The target is tRNA (guanine-N(7)-)-methyltransferase from Gammaproteobacteria: MPVTVEVGFGMGSSLIDMANEESKSNFLGIEVHKPGIGRTLNDIERLRLKNLKLICHDATEVFRNAFQEKSLERVLVFFPDPWPKKRHAKRRIIQPEFVNIVSEKLKNNGYLHLATDWLPYAEHMVEVLEKAPSMSNALAPKIFWENPKRPETKFERRGKKLGNKIWDLLYQKV

The starting design is a 63-residue minibinder: MYEKAMKVRKEVQKQIKEGYDKLDLIKDSAEAFAKLFKQAETEEDKEAVQKIHSDTLSDIVSS

Structure prediction before any mutation:
Amino acid sequence: MPVTVEVGFGMGSSLIDMANEESKSNFLGIEVHKPGIGRTLNDIERLRLKNLKLICHDATEVFRNAFQEKSLERVLVFFPDPWPKKRHAKRRIIQPEFVNIVSEKLKNNGYLHLATDWLPYAEHMVEVLEKAPSMSNALAPKIFWENPKRPETKFERRGKKLGNKIWDLLYQKV
Amino acid sequence: MYEKAMKVRKEVQKQIKEGYDKLDLIKDSAEAFAKLFKQAETEEDKEAVQKIHSDTLSDIVSS
Repeated sequence: MPVTVEVGFGMGSSLIDMANEESKSNFLGIEVHKPGIGRTLNDIERLRLKNLKLICHDATEVFRNAFQEKSLERVLVFFPDPWPKKRHAKRRIIQPEFVNIVSEKLKNNGYLHLATDWLPYAEHMVEVLEKAPSMSNALAPKIFWENPKRPETKFERRGKKLGNKIWDLLYQKV
Repeated sequence: MYEKAMKVRKEVQKQIKEGYDKLDLIKDSAEAFAKLFKQAETEEDKEAVQKIHSDTLSDIVSS
């Protein structure tokens, strides 16, 4: 069965919706925020989901140590912390090292799906991914995905009503 | 150009129904749309190819 990993699933509503809807896929959520983990565990129990498990641990360490090479169908990183001050940019999870590790764990043609609501981080993501030799934009170099498919959160709906734009990227392992 | 891009999308939709591998369809459709993009002579045609490609990717991912 295909395996999907979501990094930083927050309160878990998106992850729960995906796992509930795609019963023929296995889902793994990685998060360090304990209130979000607790809420998501309650939802798993309430819905009796059998295809979703959670890991409370640093995502880079999980990817480095817990996954076999070429084992994952897709990796999802939605709305990662942008660390907007320039002096904090190295704290962003989308970095060459992380992308390289993810690419090693993806199947051939498996993909990484990114979303952010802050244009400078969208540009940062493009820069990192375009320089990654093992990854190729699924549309065309540097092109954002205009009609992305993922569950929309309440935060996203509110942001769209206020005119906030969201940038999605999908990169495929080559 | 619009009609050519829509033909590609319709073929991908057919392949989805026939059970083709999603990851392979992403790769193969990207190659097809790249050829059309190179053929596009106007900005309007380039935008049409990109939009239909994006919609085709959405078809694949949601299937």

The site spans strands and loops of the target. The binder's second helix lies against target Asn109, Tyr111 and Gln172, while its third follows a loop carrying Leu139, Trp145 and Lys149. Each trial modifies the parent sequence, meaning the best design so far. All structures and changes in binding are computed, not measured.

## Trial 1: Leu23→Phe/Val61→Gln

Binder Leu23 nestles against target Glu73, Asn109, Gly110 and Tyr111, with a backbone hydrogen bond to Gln172, while binder Val61 touches target Trp145. Computationally, the binder carrying Leu23→Phe/Val61→Gln binds far less favorably than the parent sequence. No reliable pose emerges. The ring may crowd its site, or glutamine may be too polar for Trp145.

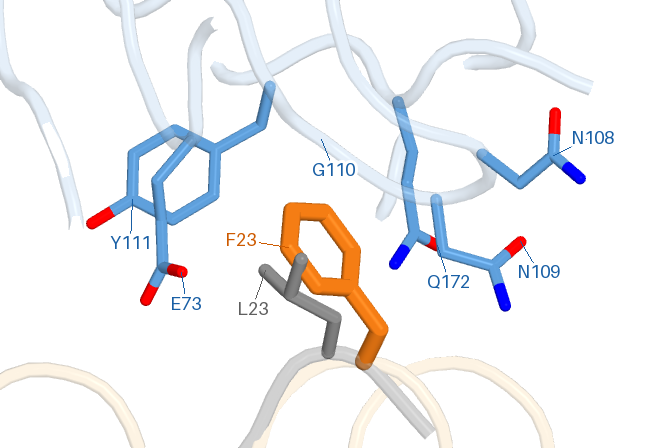
Leu23→Phe, overlaid on the parent's pose near target Glu73 and Tyr111, with the old side chain gray, the new one orange and target residues blue. Dashes in these pictures mark polar contacts in a single prediction; only those that persist from model to model count as bonds in the text.

## Trial 2: Leu57→Phe

Binder Leu57, on the third helix, sits among target Ala138, Leu139 and Trp145. After Leu57→Phe, the binder likely binds much more loosely. Its placement becomes uncertain. Both side chains are hydrophobic, so the trouble is probably the ring's size and flat shape.

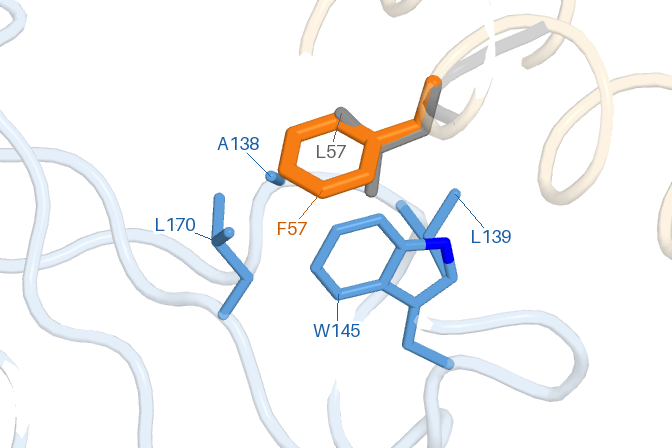
Leu57→Phe, overlaid on the parent's pose near target Leu139 and Trp145.

## Trial 3: Ile26→Phe/Ser58→Leu

Binder Ile26 rests on target Tyr111 and Gln172. Binder Ser58 hydrogen-bonds to target Trp145 and the Asn147 backbone, and touches Lys149. The pair becomes phenylalanine and leucine, and the predicted outcome for binding is a steep decline. No dependable complex is found. Leucine lacks serine's hydrogen-bonding hydroxyl, though extra bulk at position 26 could also be responsible.

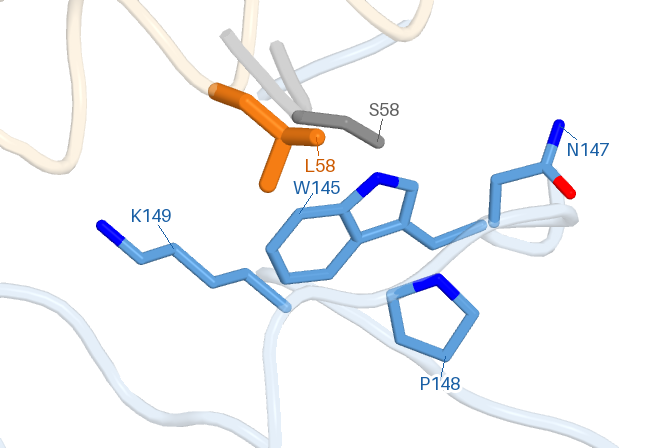
Ser58→Leu beside target Trp145, Asn147 and Lys149.

## Trial 4: Asp24→Gln

Binder Asp24, on the second helix, hydrogen-bonds to target Asn109. Owing to Asp24→Gln, the complex is predicted to weaken greatly. The binder cannot be placed with confidence. Glutamine can also form hydrogen bonds, but its extra length or missing charge may be costly in this parent sequence.

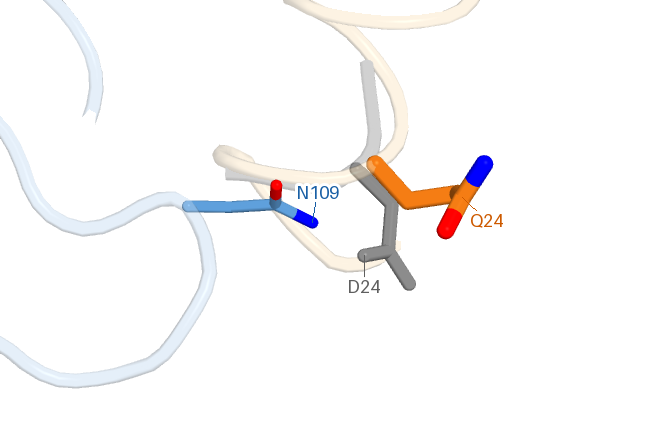
Asp24→Gln, overlaid on the parent's pose near target Asn109.

## Trial 5: Leu57→Trp

Tryptophan replaces binder Leu57, which contacts target Ala138, Leu139 and Trp145. With this substitution, the binder is expected to hold the target far less firmly. Its pose is unresolved. As with phenylalanine, a rigid aromatic group probably fits poorly where a branched leucine sits.

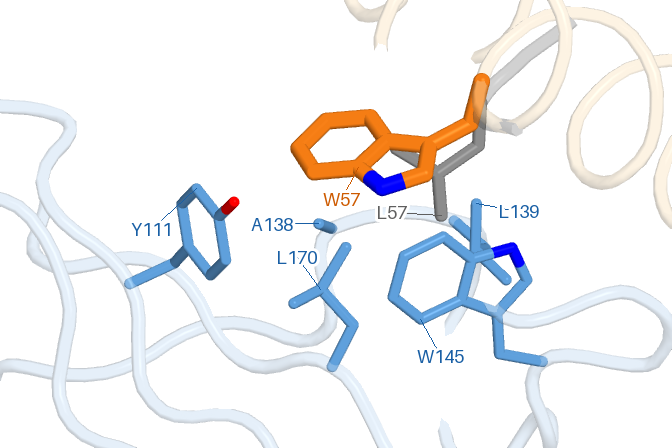
Leu57→Trp among target Tyr111, Leu139, Trp145 and Leu170.

## Trial 6: Asp24→Glu

This substitution lengthens binder Asp24, the partner of target Asn109, while keeping its charge. Computationally, the variant binds much less favorably than the parent sequence. The pose shifts, and Glu24 finds no lasting contact, suggesting that negative charge alone is not enough here.

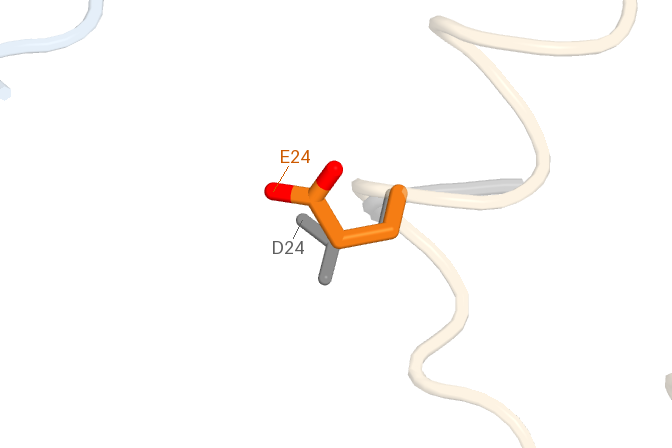
Asp24→Glu, with the old binder overlaid on the new pose and no target residue close enough to draw.

## Trial 7: Ile26→Ala

Binder Ile26 leans from the second helix onto target Tyr111 and Gln172. After Ile26→Ala, binding is likely far looser. No trustworthy pose remains. Alanine is probably too short to cover the tyrosine ring as isoleucine does.

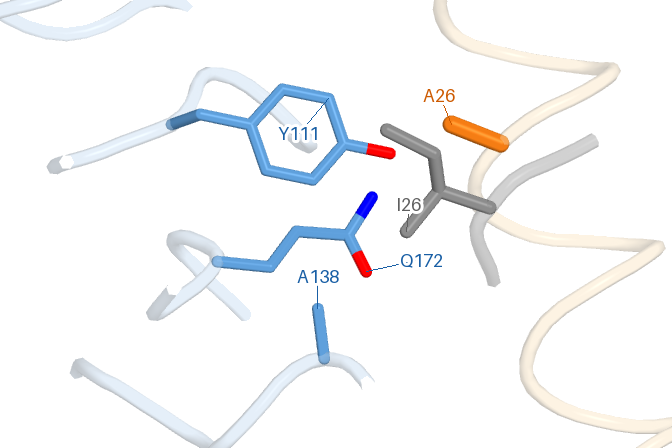
Ile26→Ala beside target Tyr111, Ala138 and Gln172.

## Trial 8: Ala30→Lys/Ser54→Gln

Binder Ala30 only grazes target Ala138 and Leu139. Binder Ser54 hydrogen-bonds to the target's Glu146 backbone and, through its own backbone, to Trp145. The pair becomes lysine and glutamine, and the predicted outcome is a large improvement in binding.

Lys30 hydrogen-bonds to target Ser136 and the Asn137 backbone while lying against Ala138 and Leu139. Gln54 contacts target Leu139, Trp145 and Glu146, and hydrogen-bonds to the Phe144 and Glu146 backbones. Both longer side chains plausibly help by burying surface with their stems and reaching backbone groups with their polar tips, although their contributions cannot be separated. This variant becomes the parent sequence.

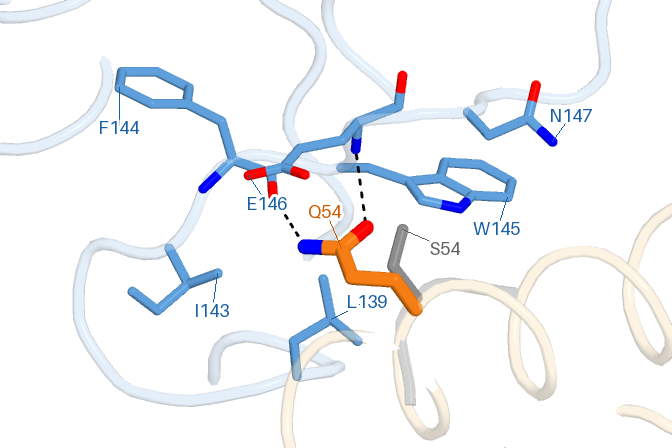
Ser54→Gln beside target Leu139, Phe144, Trp145 and Glu146.

## Trial 9: Leu23→Phe/Leu57→His

Binder Leu23 still sits by target Glu73 and Asn109 through Tyr111, while binder Leu57 now touches target Leu139, Trp145 and Leu170. Owing to Leu23→Phe/Leu57→His, the modelled complex weakens sharply. Its geometry is uncertain. Either ring may fit badly, and histidine also brings polarity to a hydrophobic patch.

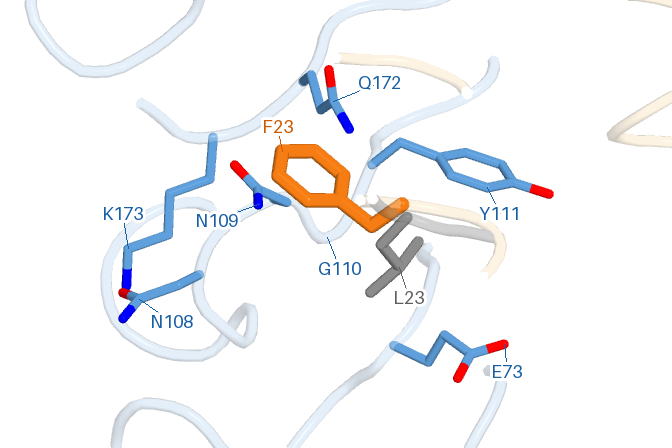
Leu23→Phe, overlaid on the parent's pose near target Glu73, Asn109 and Tyr111.

## Trial 10: Leu57→Lys/Val61→Asn

Binder Leu57 and Val61, a helical turn apart, both touch target Trp145, with the leucine also reaching Leu139 and Leu170. With Leu57→Lys/Val61→Asn, the binder is predicted to hold on much less firmly. It finds no convincing pose. Charged and polar groups are costly to remove from water, and this greasy surface probably offers little in return.

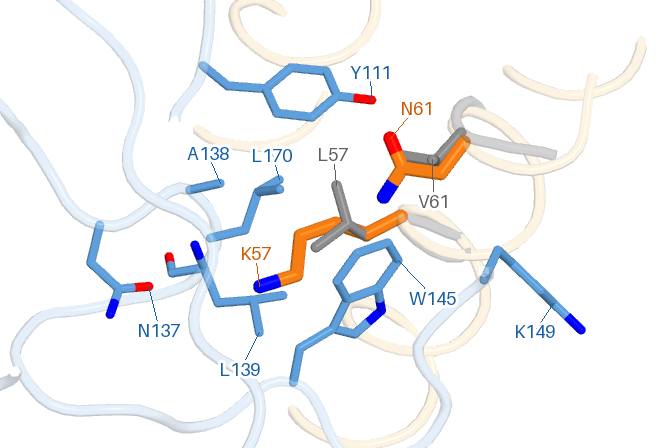
Leu57→Lys/Val61→Asn, overlaid on the parent's pose near target Leu139, Trp145 and Leu170.

## Trial 11: Glu47→Lys

Binder Glu47, on the third helix, makes no persistent contact with the target. Computationally, the binder carrying Glu47→Lys binds more favorably than the parent sequence. Lys47 has no stable partner on the target either, so contacts do not explain the gain. Longer-range electrostatics or an effect on the binder's own helix is possible. Lys47 joins Lys30 and Gln54 in the parent sequence.

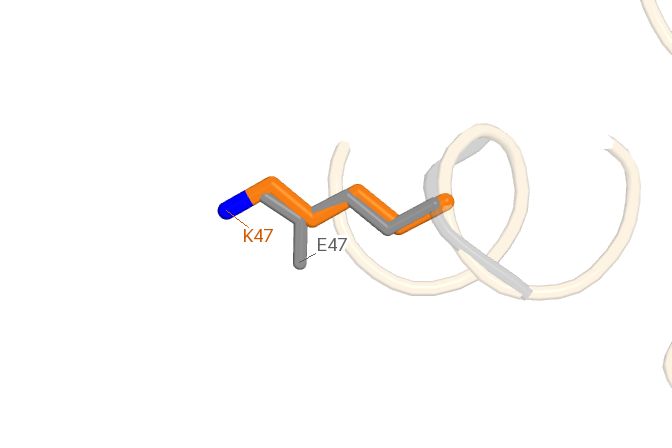
Glu47→Lys, with no target residue close enough to draw.

## Trial 12: Ile26→Glu

Binder Ile26 presents a nonpolar surface to target Tyr111 and Gln172. After Ile26→Glu, the binder likely binds much more loosely. Glu26 touches target Tyr111 and Ala138 and hydrogen-bonds to Gln172, but binder Asp24 loses its bond to target Asn109. The new hydrogen bond probably cannot repay that loss and the cost of partly burying a charge.

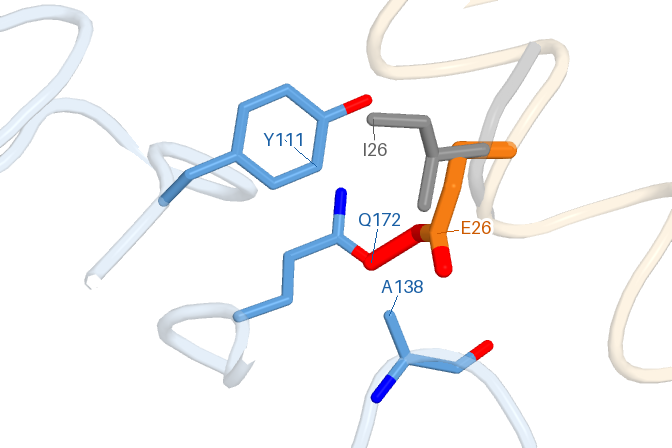
Ile26→Glu beside target Tyr111, Ala138 and Gln172.

## Trial 13: His53→Trp/Val61→Tyr

Binder His53 touches target Leu139, and binder Val61 touches target Trp145. They become tryptophan and tyrosine, and the computed outcome for binding is a large decline. Trp53 contacts target Leu139 and Ala140, while Tyr61 reaches target Tyr111, Trp145, Lys149 and Leu170 and hydrogen-bonds to His113. These added contacts leave the result unexplained: touching more of the target need not mean fitting it better.

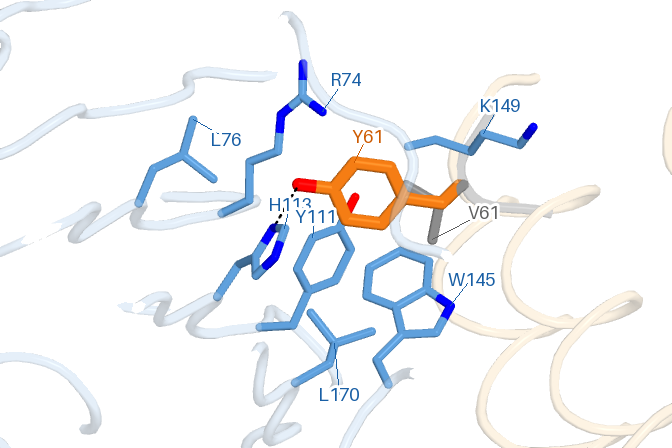
Val61→Tyr among target Tyr111, His113, Trp145 and Leu170.

## Trial 14: Leu57→Trp/Val61→Ala

Binder Leu57, against target Leu139, Trp145 and Leu170, grows, while binder Val61, also against Trp145, shrinks. Owing to these substitutions, the complex is expected to weaken severely. No clear binding mode appears. Trimming the neighbor apparently does not make tryptophan acceptable at position 57.

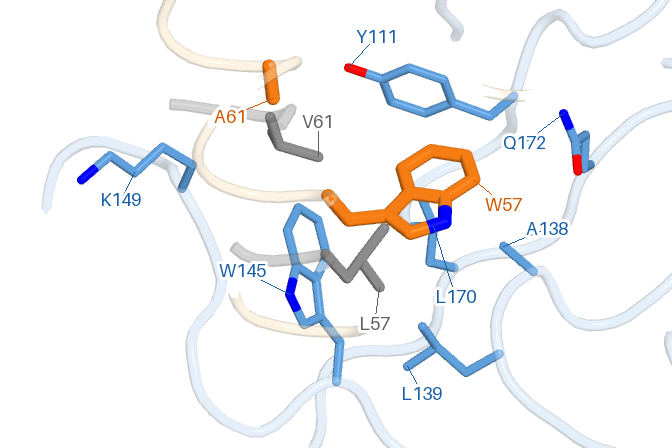
Leu57→Trp/Val61→Ala beside target Leu139, Trp145 and Leu170.

## Trial 15: Lys27→Leu/Leu57→Ala

Binder Lys27 merely brushes target Asn109 and Gln172, whereas binder Leu57 settles against target Leu139, Trp145 and Leu170. With Lys27→Leu/Leu57→Ala, the predicted hold on the target is far weaker. The pose is unreliable. Alanine may leave a gap over the hydrophobic patch, though Leu27 could share the blame.

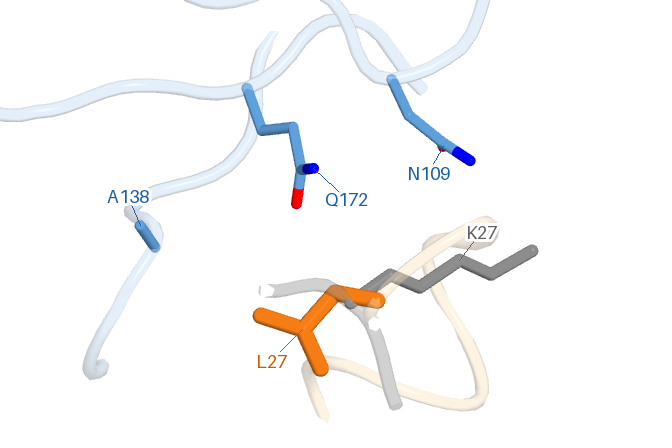
Lys27→Leu, overlaid on the parent's pose near target Asn109, Ala138 and Gln172.

## Trial 16: Leu23→Val/Val61→Ala

Binder Leu23 contacts target Glu73, Lys107, Asn109, Gly110 and Tyr111, and binder Val61 rests on target Trp145. Computationally, the binder carrying Leu23→Val/Val61→Ala binds far less favorably than the parent sequence.

Val23 keeps the backbone hydrogen bond to target Gln172 but loses Lys107 and Gly110, and Ala61 touches target Trp145 and Lys149. Binder Gln54 and Ser58 also lose their packing against target Trp145 and Lys149, respectively. The smaller side chains seem to loosen the fit beyond their own positions.

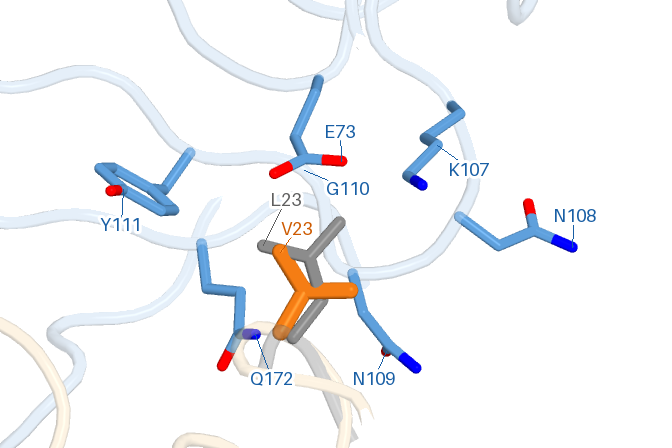
Leu23→Val beside target Glu73, Lys107, Gly110 and Tyr111.

## Trial 17: Asp24→Gln/Lys35→Glu

Binder Asp24 hydrogen-bonds to target Asn109, while binder Lys35 has no consistent target contact. After Asp24→Gln/Lys35→Glu, the binder likely binds about as before, and the parent sequence is kept. Gln24 preserves the bond to Asn109, and Glu35 gains no lasting contact. The contrast with trial 4 suggests that context matters: the substitutions adopted since then may steady the pose enough to accommodate glutamine, or Glu35 may compensate.

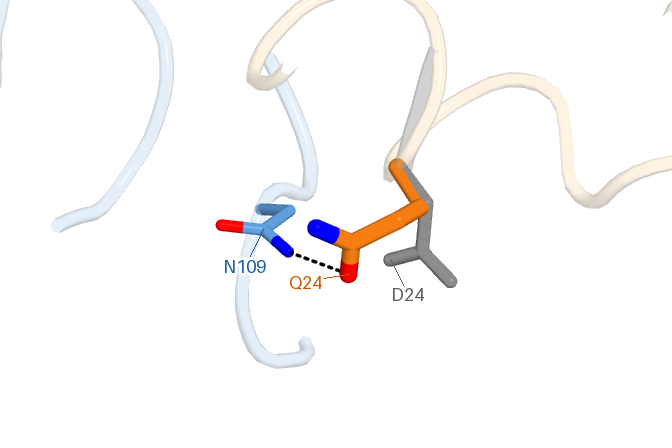
Asp24→Gln beside target Asn109.

## The resulting design

The best design carries Ala30→Lys/Glu47→Lys/Ser54→Gln and is predicted to bind far better than the start, with a confidently modelled interface: MYEKAMKVRKEVQKQIKEGYDKLDLIKDSKEAFAKLFKQAETEEDKKAVQKIHQDTLSDIVSS

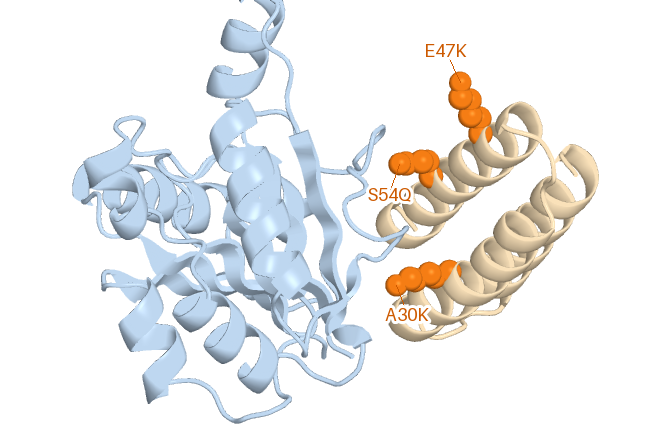
The final complex, with the target pale blue, the binder pale orange and side chains that differ from the start as orange spheres.

## What this target wants

The predictions favor aliphatic side chains at two patches: binder Leu23 and Ile26 around target Tyr111, and binder Leu57 and Val61 against target Trp145. Single substitutions argue against shrinking or charging position 26 and against large aromatics at 57. Replacements at 23, 53, 58 and 61, and small or polar residues at 57, also fare badly, but appear only in pairs, so that evidence is less direct.

Around these patches, the predictions favor polar side chains that reach a hydrogen-bond partner. Binder Lys30 meets the target's Ser136–Asn137 strand and binder Gln54 meets its loop backbone, together giving the largest predicted gain, while binder Ser58 bonds to the same loop. Binder position 24 does best when it keeps its bond to target Asn109: aspartate is the safest choice, glutamine depends on context and glutamate is best avoided. Away from the contacts, lysine is preferred over glutamate at binder position 47.